The feature that stands out at this site is a phenylalanine on an exposed β-strand, its ring turned toward the binder rather than buried in the target's own core. It belongs to a PAS domain S-box protein from Flavobacteriaceae bacterium HL-DH10. The binder is a 63-residue helical minibinder. Everything said here about structure or binding is computed from models, and none of it has been tested in the laboratory.

Target sequence: MFQQDQEIFNILLETVSEGVIIADSHQRIMETNTSAETIFGYTKKEFLNKKLNYLTPSNYHTSHSLYLKKLIQIGKRRKLGKALDIFALKKNGTIFPIEVELNPFTIHNKTYVMVVFKDVSEKKRLKKT

Starting binder sequence: MPELTEEQERRLRKLYIIYALAKVAYAKMVENGSDPKKVEAVRKLAEQLGEQIAEYLAEVAAQ

The predicted pose of the binder on its target:
């Protein structure tokens, strides 16, 4: 009858100004916000059921997939991309730098990861001297 | 406590996902220096979601 939980969820997704992606324990994408869709150039429909490694440059798929699996397995919040450059791949083929935070959480023995990220292309360009 | 039905598990999963998102939103708004009134509203929402989860678990246990 009431879909207040879904309405609250949608509001919260759009409250975060960074990109948000929620994935399952097999790294399959379940949810995205508008910022994530704009940053990558995918619609929500195009995101769903893709794996997180699809968003990384192809020459780094194996190393990034293994690293992500290890970070998720540890189960701790992790922030990446500030000290060491981390890159992502847009639908149009553009490779761009990101800052990312991985937030794993477990519900009834099923593990999910909430990926919060921002495109730092402009920040890095402005630091050029 | 009896095992959860599929419907109860789906509802509980949805509530926990929303709760997790509210906590992340709060943390990001604090980091970004968002309007204190908006930050407090999200904090209260996270608290209310935690209470809803507890109430739902009690309701399920009373079946």
């Amino acid at each position: 009858m009431f879909q207040q939980d879904q309405e609250i969820f949608n509001i919260l997704l759009e409250t975060v100004s960074e990109g948000v992606i929620i994935a399952d324990s097999h790294q399959r994408i379940m949810e995205t916000n508008t910022s994530a869709e704009t940053i990558f150039g995918y619609t929500k429909k195009e995101f769903l059921n893709k794996k997180l490694n699809y968003l990384t440059p192809s020459n780094y798929h194996t190393s990034h997939s293994l690293y992500l699996k290890k970070l998720i397995q540890i189960g701790k919040r992790r922030k990446l991309g500030k000290a060491l450059d981390i890159f992502a791949l847009k639908k149009n083929g553009t490779i761009f730098p990101i800052e990312v935070e991985l937030n794993p959480f477990t519900i009834h023995n099923k593990t999910y990861v909430m990926v919060v990220f921002k495109d730092v292309s402009e920040k890095k360009r402005l630091k050029k001297t | 406590m009896p095992e959860l039905t599929e419907e109860q598990e789906r509802r509980l999963r949805k509530l926990y996902i929303i709760y997790a998102l509210a906590k992340v939103a709060y943390a990001k708004m604090v980091e970004n220096g968002s309007d204190p009134k908006k930050v407090e509203a999200v904090r209260k929402l996270a608290e209310q979601l935690g209470e809803q989860i507890a109430e739902y678990l009690a309701e399920v246990a009373a079946q």

That phenylalanine is Phe105 of the target. Around it lie Phe9, Leu12 and Leu13 from a target helix, and Ile107, Tyr112 and Met114 from neighboring strands. Charged residues sit toward the edges: Asp5 on one side, Lys79 and Glu101 on the other. The binder covers this surface mostly with its first helix, where Ile17 and Ala20 meet Phe105 and Leu21 reaches the greasy patch beside it. Leu45, on the second helix, adds contacts with target Ile8 and Leu12. This starting binder is the first working design.

## Candidate 1: R13F

Arg13 is on the binder's first helix. It lies against target Ile107 and Tyr112, with its positive charge uncomfortably near target Lys110. The mutation swaps it for an uncharged aromatic ring. Binding to the target is then predicted to be worse than for the working design, which stays unchanged. Phe13 keeps both contacts and adds target Met30, and the clash of charges disappears. The modeled contacts therefore don't explain the loss.

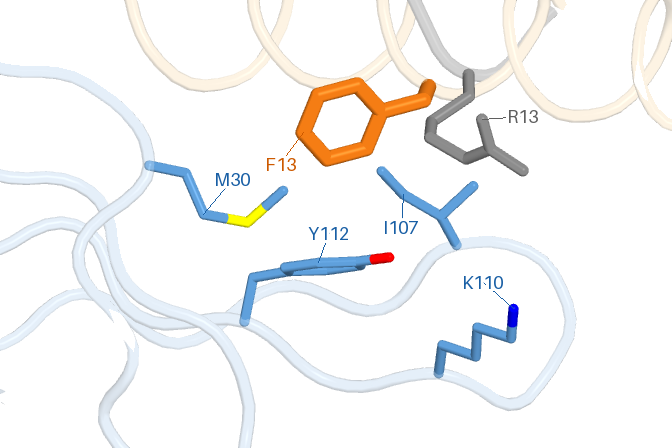
Close-up of R13F with target residues Met30, Ile107, Lys110 and Tyr112; the old side chain is gray, the new one orange and the target blue. Throughout, dashed lines are the polar contacts of just the one model drawn; a bond that most other predictions lack is treated as absent in the text.

## Candidate 2: K14Y

One turn of helix from the N-terminal contacts, binder Lys14 rests on target Asp5 and Gln6 and hydrogen-bonds to Gln6. Tyrosine replaces it here. It seems that K14Y, placed in the working design, is unfavorable to predicted binding, so the mutation is dropped. Tyr14 hardly reaches Gln6. Binder Met1 does pick up target His108, and Glu31 moves away from target Glu101, but neither makes up the difference. Losing a positive charge beside Asp5 is a plausible reason.

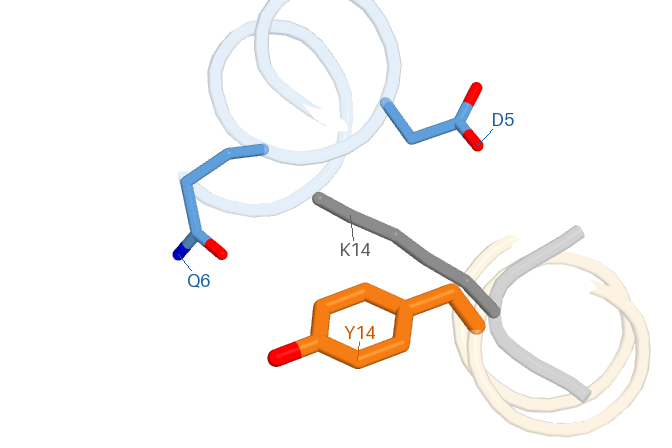
Close-up of K14Y with target residues Asp5 and Gln6.

## Candidate 3: V42Q

Val42 is on the binder's second helix and only grazes target Thr15. The mutation gives it a longer, polar side chain. Checked in silico, V42Q looks like a severe downgrade, and the working design stands. The model no longer places the binder with confidence, so there are no new contacts to interpret. With so little contact lost, the interface itself offers no clear explanation.

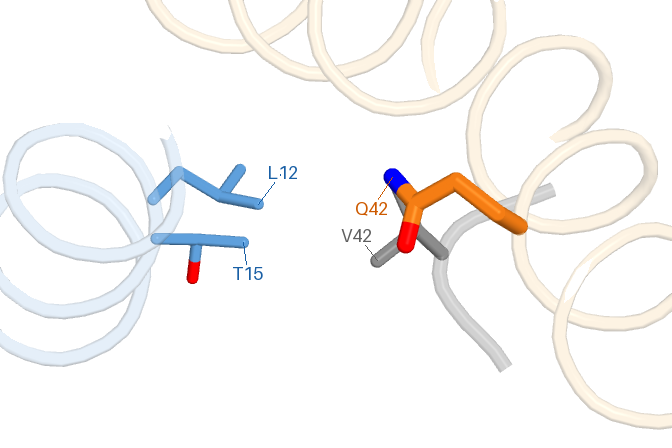
Close-up of V42Q with target residues Leu12 and Thr15.

## Candidate 4: R11Y and N32Y

These two mutations sit far apart on the first helix. Arg11 forms a salt bridge with target Asp5, while Asn32 only skims target Ser17 and Glu18. For the pair, predicted binding comes out about level with the working design, which is kept. Tyr11 now lies on target Phe2, and Tyr32 packs against Ser17 and hydrogen-bonds to both its side chain and its backbone. In exchange, the salt bridge to Asp5 is gone, as is the one between binder Glu31 and target Lys79. Gains and losses may simply offset each other.

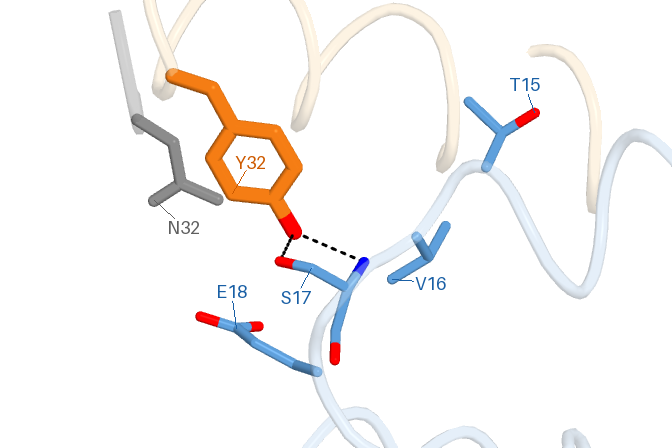
Close-up of N32Y with target residues Thr15, Val16, Ser17 and Glu18.

## Candidate 5: L12H

Leu12 of the binder has no steady contact with the target, although the first helix carries it close to target His108. The mutation puts a histidine there. It seems that L12H is highly favorable to predicted binding. It is carried forward, and the working design now has His12. The new side chain packs on target Ile107 and His108 and hydrogen-bonds to His108, while binder Glu9 also comes to rest on His108. An aromatic ring that can also hydrogen-bond probably suits this spot better than a purely greasy chain.

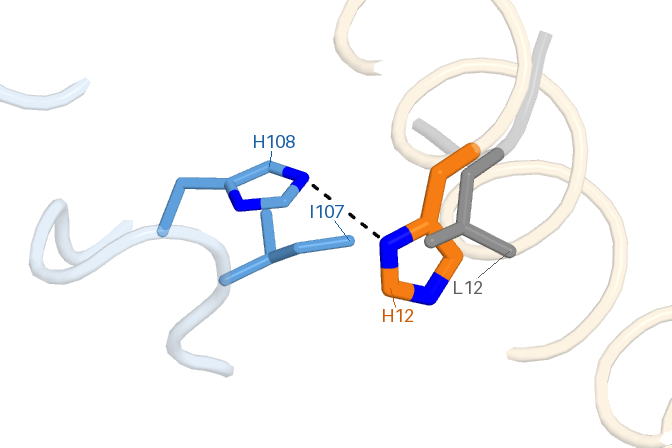
Close-up of L12H with target residues Ile107 and His108.

## Candidate 6: L21I

Leu21 sits in the middle of the first helix, against target Phe9, Leu12, Leu13 and Met114. Isoleucine is just as hydrophobic and the same size, but it branches closer to the backbone. Checked in silico, L21I looks like a large step down, and the working design is retained. No reliable placement of the binder survives to show new contacts. Since greasiness and size are unchanged, the shape of the side chain is the likeliest culprit.

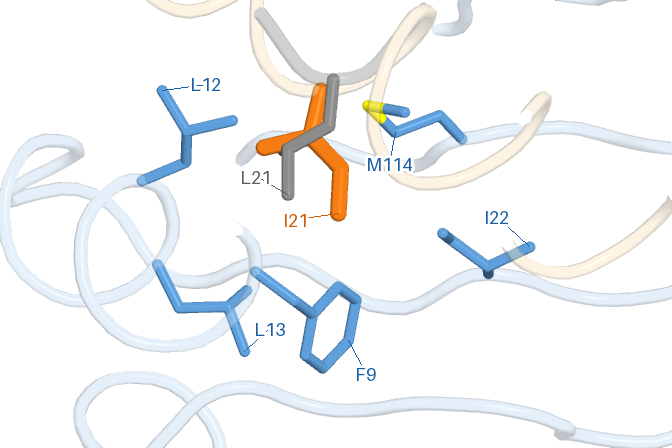
Close-up of L21I with target residues Phe9, Leu12, Leu13, Ile22 and Met114.

## Candidate 7: I17L

Here the same kind of swap runs in reverse. Binder Ile17 packs on target Phe105, and leucine takes its place. Binding is predicted to be weaker than in the working design, so Ile17 stays. Leu17 actually touches more of the target, reaching Phe9 and Ile22 as well as Phe105. Elsewhere, though, His12 loses Ile107, Leu45 loses Ile8, and Arg13 again sits near Lys110. The local gain may come at the cost of a slightly shifted binder.

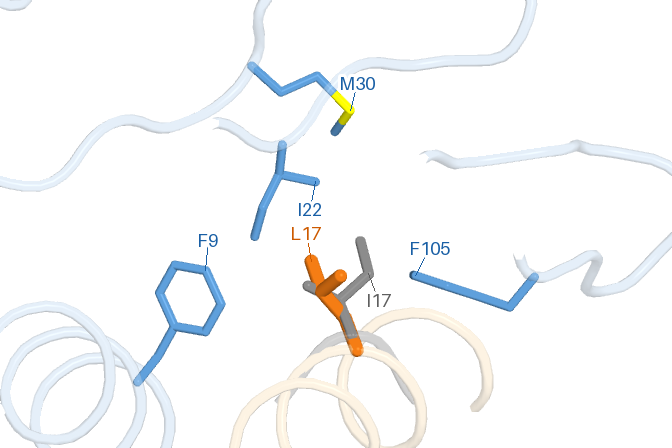
Close-up of I17L with target residues Phe9, Ile22, Met30 and Phe105.

## Candidate 8: H12Q

This mutation returns to position 12, where His12 packs on target Ile107 and His108 and hydrogen-bonds to the latter. Glutamine is also polar but has no ring. It seems that H12Q is unfavorable to predicted binding, and His12 is kept. Gln12 scarcely meets His108. Binder Glu9 loses His108, Tyr16 loses Phe105 and Leu45 loses Ile8, against one gain, Lys14 on Phe9. Polarity alone does not appear to be enough here; the ring probably matters too.

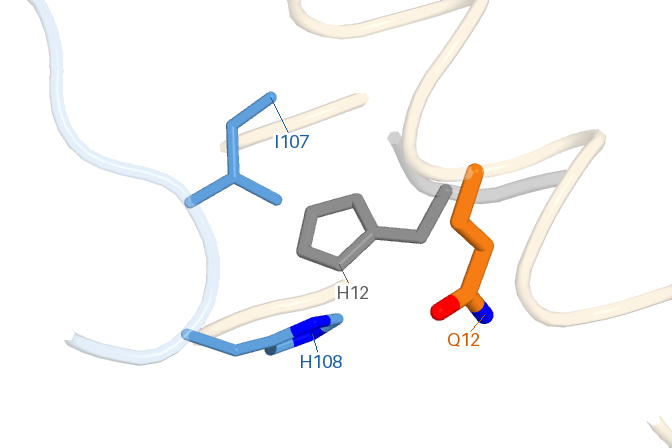
Close-up of H12Q with target residues Ile107 and His108.

## Candidate 9: K28V and E31Q

Both mutations remove a charge near the far end of the first helix. Lys28 packs on target Val16 and Val116 and forms salt bridges with Glu18 and Glu101. Glu31 pairs with target Lys79, though it sits close to the like-charged Glu101. Checked in silico, the pair looks like a major downgrade and is set aside. Val28 keeps only Val16, and Gln31 is barely in reach of Lys79. Lost charge pairing is a reasonable explanation, but the two contributions cannot be separated.

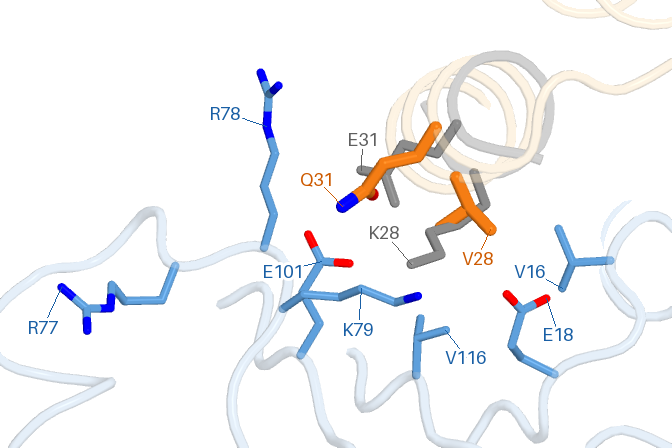
Close-up of K28V and E31Q with target residues Val16, Glu18, Arg77, Arg78, Lys79, Glu101 and Val116.

## Candidate 10: H12L and R13H

One mutation restores the original leucine at position 12, giving up the contacts with target Ile107 and His108. The other replaces Arg13, which packs on target Ile107 and Tyr112, with histidine. Predicted binding falls far below that of the working design, which carries on unchanged. His13 holds both of its contacts and adds a hydrogen bond to Tyr112. Leu12 hardly touches His108, and contacts made by Glu9, Tyr16 and Lys28 are lost as well, while binder Leu4 gains His108. The absence of His12 probably contributes, though the pairing leaves the effect of R13H unknown.

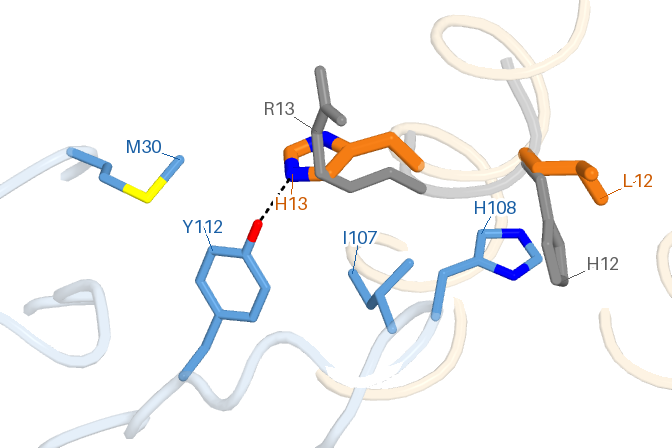
Close-up of R13H and H12L with target residues Met30, Ile107, His108 and Tyr112.

## Candidate 11: H12L and A22V

Leucine again replaces His12 and its contacts with Ile107 and His108. This time it is joined by a bulkier residue at position 22, where Ala22 packs on target Leu12. It seems that the combination is strongly unfavorable to predicted binding, and neither mutation is adopted. The binder has no dependable modeled position, so new contacts can't be read. Losing His12 is again a likely factor; whether valine is too large beside Leu12 remains open.

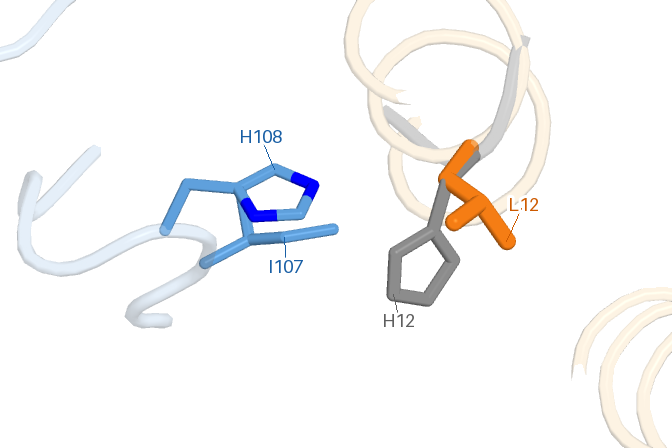
Close-up of H12L laid onto the earlier design's pose, with target residues Ile107 and His108.

## Candidate 12: L15A

Leu15, on the first helix, comes no closer to the target than a glancing contact with Asp5. The mutation cuts it back to alanine. Checked in silico, L15A looks like a steep downgrade, and the leucine stays. Ala15 gains target Phe2, yet His12 loses both Ile107 and His108, and Glu9 loses His108. Leucine's bulk may help to hold the helix where His12 can work, even though it does little at the target surface itself.

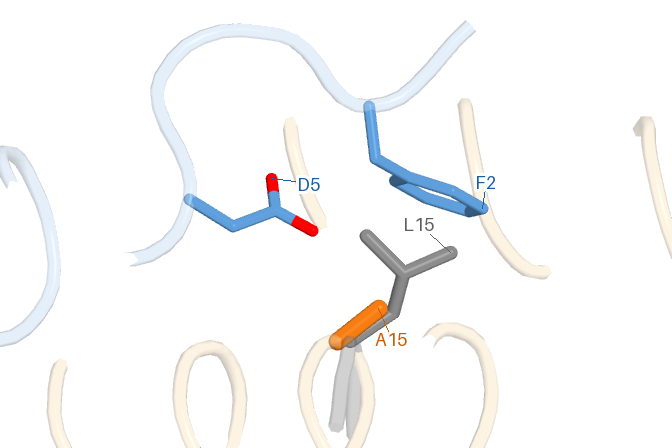
Close-up of L15A with target residues Phe2 and Asp5.

## Candidate 13: E31R

Glu31 forms a salt bridge with target Lys79 while lying near Glu101, which shares its negative charge. Arginine reverses the sign. The forecast for binding is a heavy loss relative to the working design, so Glu31 remains. The model gives no trustworthy placement to inspect. Arginine could in principle favor Glu101, but it would also set positive against positive at Lys79, and that repulsion is the likelier reason.

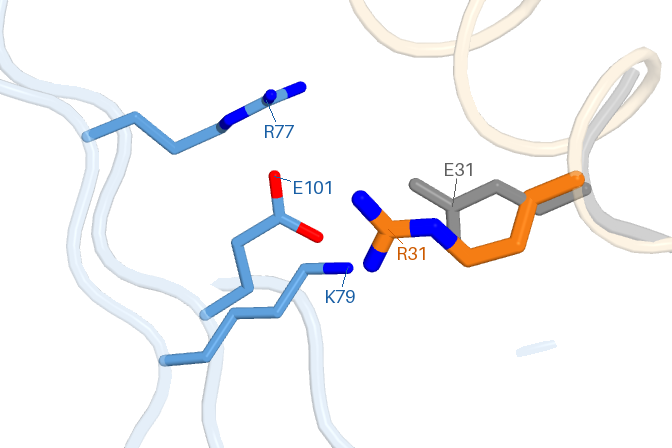
Close-up of E31R laid onto the earlier design's pose, with target residues Arg77, Lys79 and Glu101.

## Candidate 14: I17W and K28N

Ile17, packed on target Phe105, becomes a much larger tryptophan. Lys28, which touches Val16 and Val116 and pairs with Glu18 and Glu101, becomes a shorter, neutral asparagine. It seems that this pair is very unfavorable to predicted binding, and the working design is unaltered. Trp17 spreads over target Phe9, Ile22, Met30, Glu31, Phe105 and Tyr112. Asn28 retains only Val16, and His12, Tyr16 and Asn32 each lose a contact. The broad new surface evidently does not compensate; the missing lysine charge may be part of the reason.

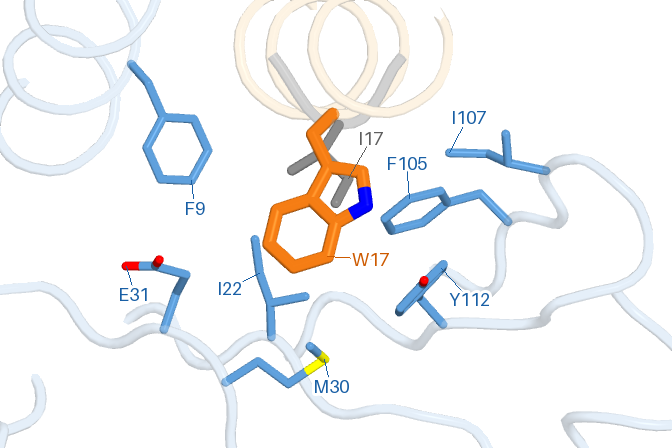
Close-up of I17W with target residues Phe9, Ile22, Met30, Glu31, Phe105, Ile107 and Tyr112.

## Candidate 15: R11N and L21R

Arg11 packs on target Phe2 and forms a salt bridge with Asp5; asparagine is shorter and uncharged. Leu21, set among Phe9, Leu12, Leu13 and Met114, becomes a charged arginine. Checked in silico, the double mutant looks like a drastic downgrade, and both original residues are kept. No firm binding position emerges from the model. A charge placed in a hydrophobic pocket is the probable main problem, though losing the Asp5 salt bridge could add to it.

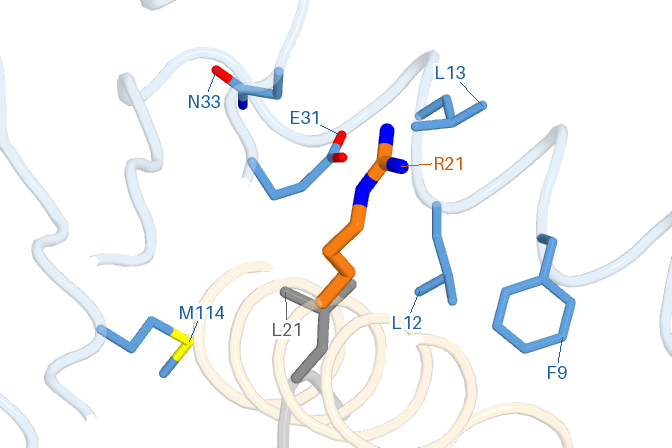
Close-up of L21R with target residues Phe9, Leu12, Leu13, Glu31, Asn33 and Met114.

## Candidate 16: R13F and K14E

R13F comes back, now beside His12 and together with a charge reversal next door. Arg13 packs on target Ile107 and Tyr112, while Lys14 in this design just brushes Gln6. Predicted binding improves on the working design, so both mutations are carried forward. Phe13 packs on Met30, Ile107 and Tyr112, and Glu14 packs on target Met1 and hydrogen-bonds to its backbone. Phenylalanine suits its greasy neighbors, but R13F alone fared worse in the starting design. The benefit may depend on K14E, on His12 or on both.

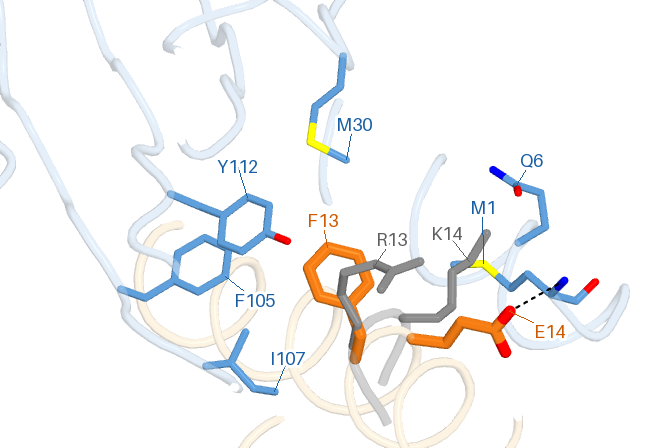
Close-up of R13F and K14E with target residues Met1, Gln6, Met30, Phe105, Ile107 and Tyr112.

## Candidate 17: K28Y

Lys28 still packs on target Val16 and Val116 and bridges to Glu18 and Glu101. Tyrosine offers a ring in place of the charge. It seems that K28Y is deeply unfavorable to predicted binding, and Lys28 stays. Tyr28 packs on Glu18 and Val116, but both salt bridges vanish and binder Asn32 loses its hydrogen bond to Glu18. Two acidic neighbors probably call for a positive charge more than for an aromatic surface.

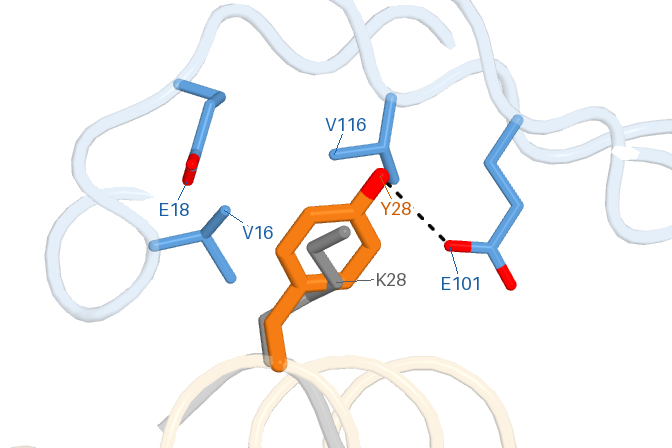
Close-up of K28Y with target residues Val16, Glu18, Glu101 and Val116.

## What this target wants from a binder

The best design overall is the starting binder with L12H, R13F and K14E, and it is predicted to bind far better than the original.

Final binder sequence: MPELTEEQERRHFELYIIYALAKVAYAKMVENGSDPKKVEAVRKLAEQLGEQIAEYLAEVAAQ

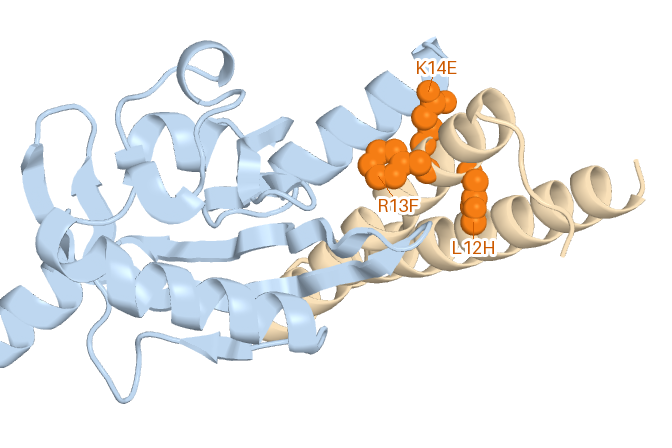
The whole final complex, with the target in pale blue, the binder in pale orange and the side chains that differ from the start as orange spheres.

The predictions favor a first helix that lays a well-fitted hydrophobic face on the target and places charges at its edges. At the center, position 21 wants leucine against Phe9, Leu12, Leu13 and Met114; even isoleucine is predicted to cost a great deal. Position 17 does best with isoleucine on Phe105, and larger contact area from leucine, or from tryptophan alongside another mutation, brings no predicted gain.

Position 12 favors histidine, which combines a ring with a hydrogen bond at His108; glutamine and leucine both look poorer. Phenylalanine at 13 and glutamate at 14 are favored as a pair beside His12, with their separate shares unresolved.

At the far end, position 28 wants lysine between Glu18 and Glu101, and position 31 wants a negative charge facing Lys79. Neutral or reversed charges there are best avoided, though some of that evidence comes from paired mutations. Arg11 suits Asp5, but its replacement by tyrosine, made together with N32Y, was roughly neutral.

Finally, Leu15 and Val42 deserve caution. They hardly touch the target, yet changing either is predicted to be very costly, so a residue's contact with the target is an incomplete guide to its importance.